User: The target is a leucine-rich repeat domain-containing protein from Flavobacteriales, possibly just one domain of it: MLNVPLQVFPEWITDVKTLKCLMIRGSDIDVIPESVIKLDKLKTFRIEDCPFDKVPDWFYKMHHLKYLGFRDTKIKCLNPGLFPKNLKQLHLDGTRFYETADFEDLKTALKGTKVY

The starting binder is an antibody Fv, numbered sequentially along each chain: VH: DVQLQESGPSLVKPSQTLSLTCSVTGDSKIGHGRSWIRKFPGNRLEYMGYVYNDGSPKYNPSLKSRISITRDTSKNQYYLDLNSVTTEDTATYYCANLGLEYWGQGTLVTVSA VL: DIVLTQSPATLSVTPGNSVSLSCRASQSDRDDLHWYQQKSHESPRLLIKADNELASGIPSRFSGSGSGTDFTLSINSVETEDFGMYFCQQRRGSKYTFGGGTKLEIK

The predicted pose of the binder on its target:
Amino acid sequence: MLNVPLQVFPEWITDVKTLKCLMIRGSDIDVIPESVIKLDKLKTFRIEDCPFDKVPDWFYKMHHLKYLGFRDTKIKCLNPGLFPKNLKQLHLDGTRFYETADFEDLKTALKGTKVY
Amino acid sequence: DVQLQESGPSLVKPSQTLSLTCSVTGDSKIGHGRSWIRKFPGNRLEYMGYVYNDGSPKYNPSLKSRISITRDTSKNQYYLDLNSVTTEDTATYYCANLGLEYWGQGTLVTVSA
Amino acid sequence: DIVLTQSPATLSVTPGNSVSLSCRASQSDRDDLHWYQQKSHESPRLLIKADNELASGIPSRFSGSGSGTDFTLSINSVETEDFGMYFCQQRRGSKYTFGGGTKLEIK
Repeated sequence: MLNVPLQVFPEWITDVKTLKCLMIRGSDIDVIPESVIKLDKLKTFRIEDCPFDKVPDWFYKMHHLKYLGFRDTKIKCLNPGLFPKNLKQLHLDGTRFYETADFEDLKTALKGTKVY
Repeated sequence: DVQLQESGPSLVKPSQTLSLTCSVTGDSKIGHGRSWIRKFPGNRLEYMGYVYNDGSPKYNPSLKSRISITRDTSKNQYYLDLNSVTTEDTATYYCANLGLEYWGQGTLVTVSA
Repeated sequence: DIVLTQSPATLSVTPGNSVSLSCRASQSDRDDLHWYQQKSHESPRLLIKADNELASGIPSRFSGSGSGTDFTLSINSVETEDFGMYFCQQRRGSKYTFGGGTKLEIK
């Protein structure tokens, strides 16, 4: 887990192919590179307390993920089709998501996932 | 729309624990985290802390040893406990959603002997 | 920690005139800055979110601007209902701070 103020996603970490858990908190990261897909053993991915405001359009491809978190980010609009289908937990607390009418669609699309 | 209302005693003696309840309506499906804020005489606002939807709290470090924020999701109620109060804790206390978009009406708590 | 300094502390204005309220952060926080209005005996009301987005139901005479460390709330053609306290608030994930406030009063 990285808990330091980074401006750019530390892309070198995508070369650690055995990585199962990646958590970044309190950084200035505003974009996630597509190279994150290379982490095909990743089960937990949380980017929190960052100015990040978009779920990337390729994110559904991370089908190994079980735990996903975006707490205290700037995410406002969510497309339910962009999330992996096998999630156990999705953390959205402290985002701007509640400013939209899409929450019930997200819960329906992600039935079986605990959405916080 | 979500509606929030604070309740609790309006007078608390020094060294006692201030205990307040935030009752929430119109938000049963989302389970938003909840925040506590207070306004001192002289119009200074202080963010006290919050509880995430999963029950995890975060506190203002200035209050860390004295504050507890908890919840009962079956009642849709959120609780503030502030220990060892002094007259400097006299303030109007508000609960709000985590994003501070919806605020309760506020409750004045006076700490006096 | 980031300190938010609001100026002036009190601003007297004749209704119909325009005003600007200042909020300065002690360091660039790259976080969104929010503005609240609080009238006597009322709860704070969100006016501007994310530096410049008008909150739902807020009249268009309110606007926010600025970035980095210097932020401004502007009120075009102040109305009698606008008098009261105005607070800026910075939000960086789990850390929130408020400015000391500006009182807008009738001249």

What is the site like?

Expert: It is heavily charged, spanning strands (R25, Y116), loops (D28, R71, D72, K74, K76, D93) and helices (R96, Y98, E99, F103, E104). All structures and effects on binding here are a model's estimates, not measurements. Each trial is compared with the baseline, the best design so far.

User: What does heavy-chain N53S, in CDR-H2, do?

Expert: Predicted binding is improved. Like asparagine, serine rests against target Y116 and hydrogen-bonds to D93 through its backbone. Its hydroxyl adds a bond to D93, which probably explains the gain. N53S joins the baseline.

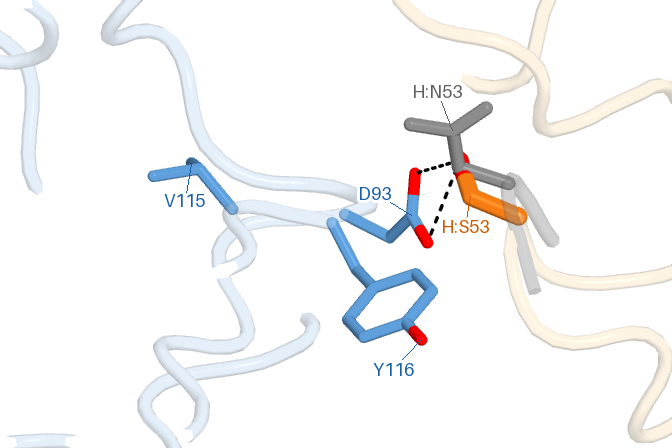
Heavy-chain N53S with target D93 and Y116, showing the old side chain in gray, the new in orange and target residues in blue. The close-ups each come from a single predicted structure, whose polar contacts are dashed; the text goes by what most predictions agree on, which may be fewer bonds.

User: And heavy-chain Y52F, next door?

Expert: The modelled interface deteriorates. Phenylalanine still lies against target R71, D72 and D93, but lacks tyrosine's hydrogen bonds to R25 and D72. This charged patch seems to want the hydroxyl.

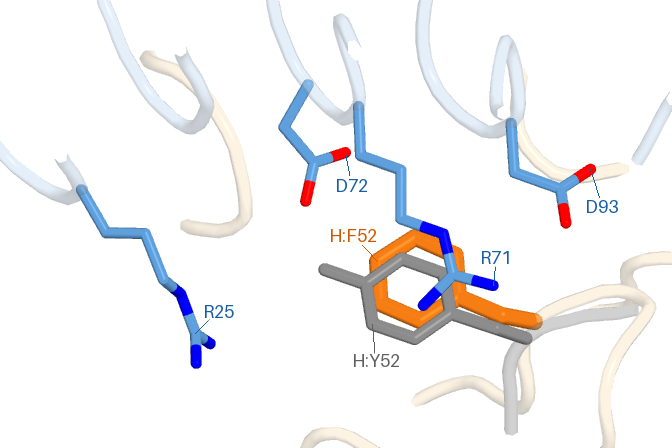
Heavy-chain Y52F with target R25, R71, D72 and D93.

User: What about heavy-chain Y52W?

Expert: Predicted binding is greatly reduced. The complex cannot be modelled reliably, so the new contacts are unknown. Tryptophan is bulkier and presumably cannot reproduce tyrosine's fit or hydrogen bonds.

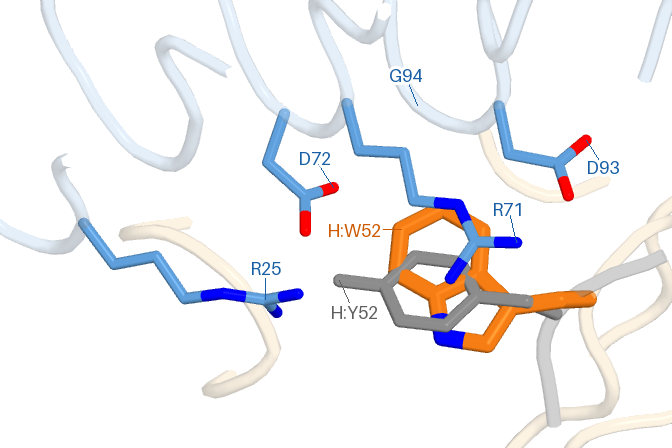
Heavy-chain Y52W with target R25, R71, D72 and D93.

User: How does heavy-chain E101K, a charge reversal in CDR-H3, fare?

Expert: It is predicted to weaken binding. Glutamate hydrogen-bonds to target Y98, whereas lysine finds no lasting partner. It cannot accept a hydrogen bond from the tyrosine, which may be the cost.

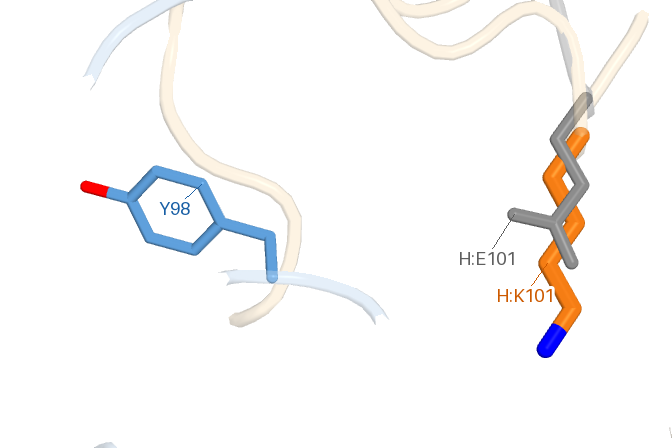
Heavy-chain E101K with target Y98.

User: What happens with light-chain R30L, in CDR-L1?

Expert: The modelled interface deteriorates sharply. Arginine forms a salt bridge with target D30, bonds to the backbone of D28, lies against P51 and reaches K74 through its own backbone. Leucine holds none of these, and light-chain K49 also loses its salt bridge to target E99. New contacts from nearby residues apparently fail to compensate.

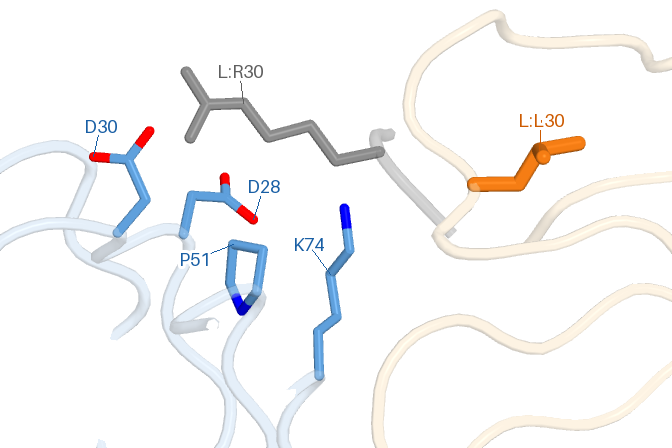
Light-chain R30L with target D28, D30, P51 and K74.

User: And light-chain R30F?

Expert: Predicted binding is greatly reduced here too. The ring keeps the contact with target P51 but none of the polar bonds. Together, these trials suggest that hydrophobic bulk cannot substitute for arginine's charge and hydrogen bonding beside an acidic loop.

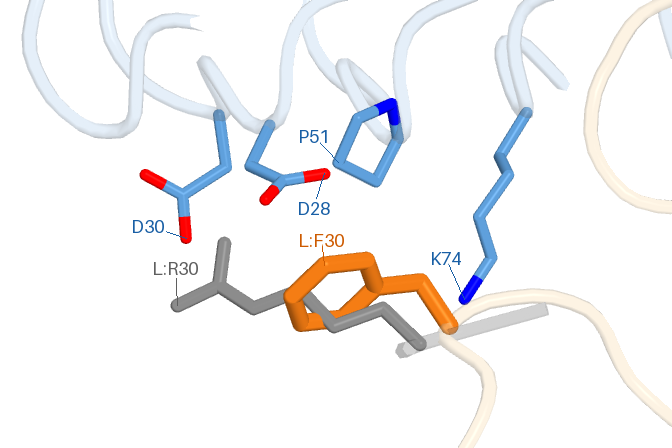
Light-chain R30F with target D28, D30, P51 and K74.

User: What does heavy-chain G33H do in CDR-H1?

Expert: This replacement is predicted to weaken binding. Glycine only grazes target D93, while histidine presses against D93 and Y98, and the antibody shifts. CDR-H3 gains bonds to target E99, but heavy-chain Y52, S53 and L98 lose contacts with R25, Y116 and D93, respectively. The added bulk seems to displace useful interactions.

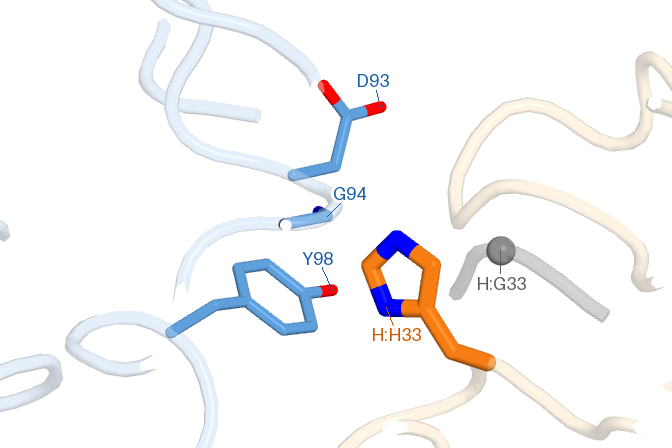
Heavy-chain G33H with target D93, G94 and Y98.

User: How about heavy-chain Y52H, back in CDR-H2?

Expert: Predicted binding is much reduced. No dependable arrangement of the complex emerges. Histidine can hydrogen-bond but is shorter than tyrosine, so all the replacements here suggest that both ring shape and hydroxyl placement matter.

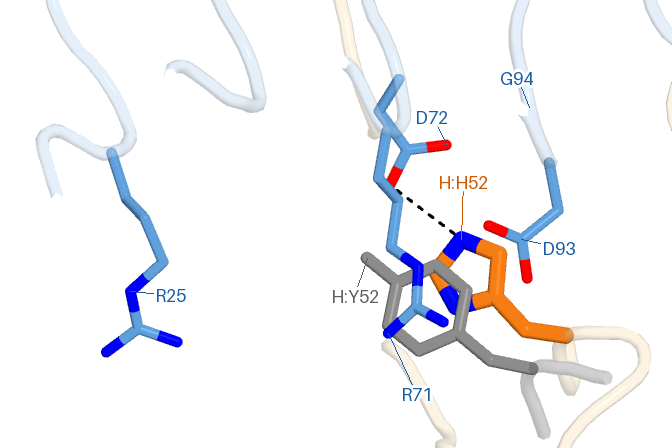
Heavy-chain Y52H with target R25, R71, D72 and D93.

User: What comes of light-chain E53L, in CDR-L2?

Expert: The modelled interface deteriorates. Glutamate forms salt bridges with target K76 and R96, while leucine makes no stable contact. Those bridges seem to outweigh any repulsion from target E99, even though light-chain D32 now pairs with R96.

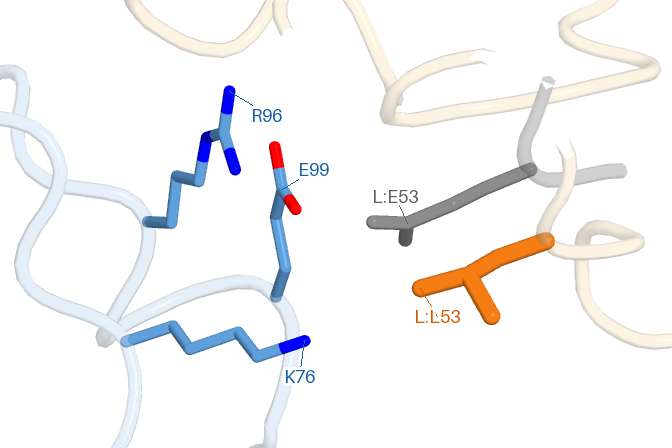
Light-chain E53L with target K76, R96 and E99.

User: And heavy-chain G33K?

Expert: It is predicted to weaken binding severely. Lysine might in principle pair with target D93, which glycine just brushes, but the model cannot place the antibody with confidence. As with histidine, lack of room is a plausible cause.

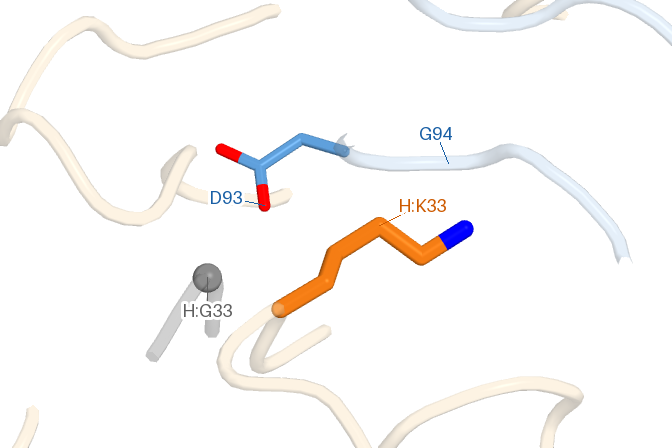
Heavy-chain G33K with target D93 and G94.

User: What about light-chain D32Y, in CDR-L1?

Expert: The modelled interface improves. Aspartate's salt bridge to target K74 gives way to a ring lying against both K74 and R96. Aromatic rings suit these long, positive side chains, which may explain the gain. Heavy-chain K29 also comes to touch target D102. D32Y is carried forward.

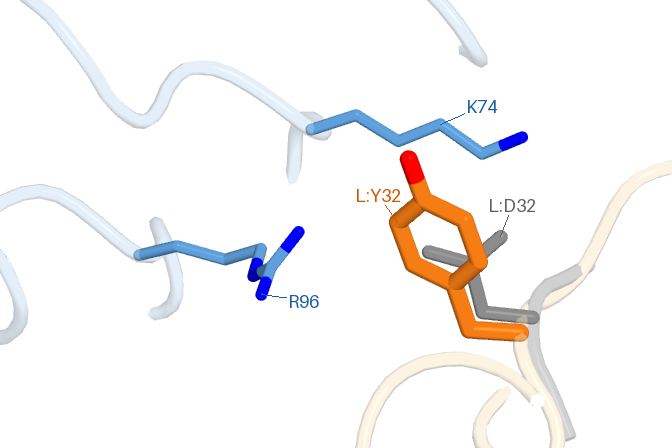
Light-chain D32Y with target K74 and R96.

User: How does heavy-chain D54S, in CDR-H2, turn out?

Expert: Predicted binding is sharply reduced. Aspartate pairs with target R71 and rests on Y116, whereas serine hardly reaches either. Contacts with target Y98 and D102 disappear too, suggesting that the salt bridge helps seat the whole heavy chain.

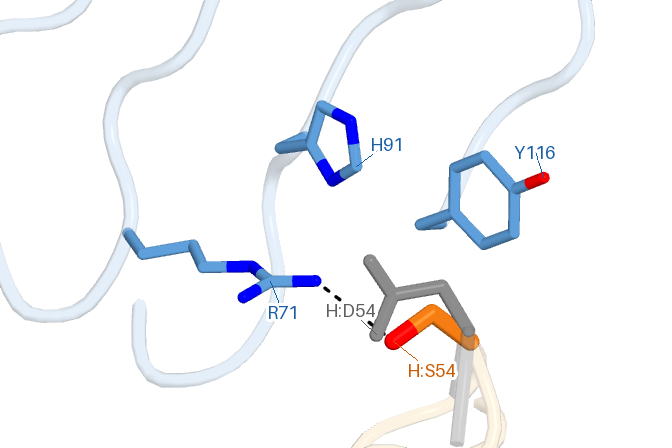
Heavy-chain D54S with target R71, H91 and Y116.

User: And heavy-chain K29V, in CDR-H1?

Expert: The modelled interface deteriorates badly. Lysine lies against target D102, but the short, branched valine keeps no contact. The antibody moves, and heavy-chain I30 and E101 let go of target Y98. Lysine's reach probably helps hold this loop in place.

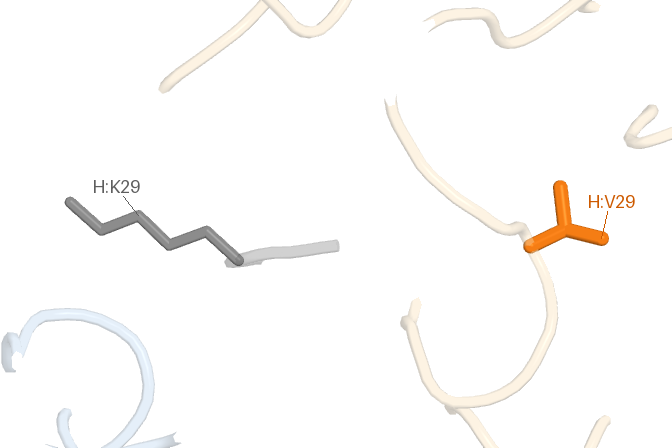
Heavy-chain K29V, with the old binder overlaid on the new pose and no target residue near enough to draw.

User: What does the adjacent heavy-chain S28G do?

Expert: It is predicted to strengthen binding. Serine scarcely meets target F103 and E104, while glycine forms backbone-to-backbone hydrogen bonds with both. Its flexibility and small size probably let the loop settle against the helix. The gain comes despite heavy-chain Y52 losing its bond to target R25. S28G enters the baseline.

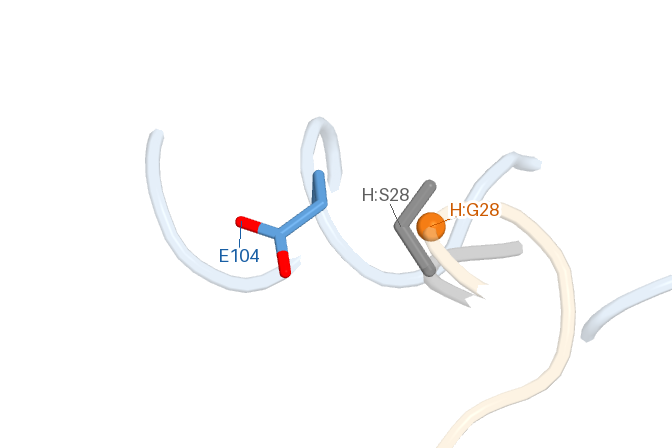
Heavy-chain S28G with target E104.

User: And heavy-chain G31M, in the same loop?

Expert: Predicted binding is greatly reduced. Glycine skims target F97 and F103, and methionine only skims D93 and F103. Meanwhile, heavy-chain G28 loses its backbone bonds and K29 leaves target D102, so the loop's shape may depend on glycine here.

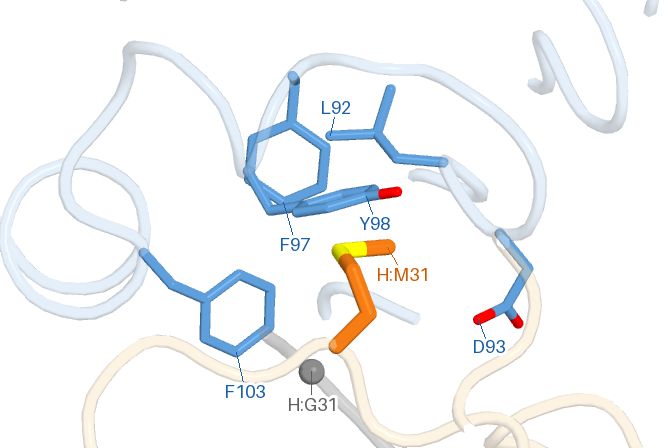
Heavy-chain G31M with target D93, F97, Y98 and F103.

User: Which design is best overall?

Expert: The one combining heavy-chain S28G and N53S with light-chain D32Y. Its interface is confidently modelled, and its predicted binding is greatly improved over the start: VH: DVQLQESGPSLVKPSQTLSLTCSVTGDGKIGHGRSWIRKFPGNRLEYMGYVYSDGSPKYNPSLKSRISITRDTSKNQYYLDLNSVTTEDTATYYCANLGLEYWGQGTLVTVSA VL: DIVLTQSPATLSVTPGNSVSLSCRASQSDRDYLHWYQQKSHESPRLLIKADNELASGIPSRFSGSGSGTDFTLSINSVETEDFGMYFCQQRRGSKYTFGGGTKLEIK

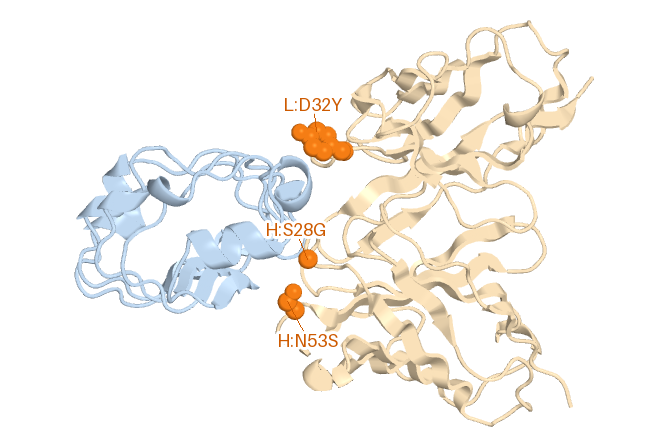
The final complex, with the target in pale blue, the binder in pale orange and side chains that differ from the start as orange spheres.

User: What does this target want from a binder?

Expert: In the heavy chain, the predictions favor tyrosine at 52 for target D72, a small hydrogen-bonding serine at 53 for D93, and an acid at 54 for R71. They favor glycines at 28, 31 and 33 and a long lysine at 29, apparently letting CDR-H1 lie close to the target around F103. Glutamate is preferred to lysine at 101.

In the light chain, they favor arginine at 30 beside the target's D28 loop, an aromatic ring at 32 against K74 and R96, and an acid at 53 for K76 and R96.

They disfavor bulk at heavy-chain 31 and 33, other rings at heavy-chain 52, and swapping these charged residues for side chains that lose touch with their partners.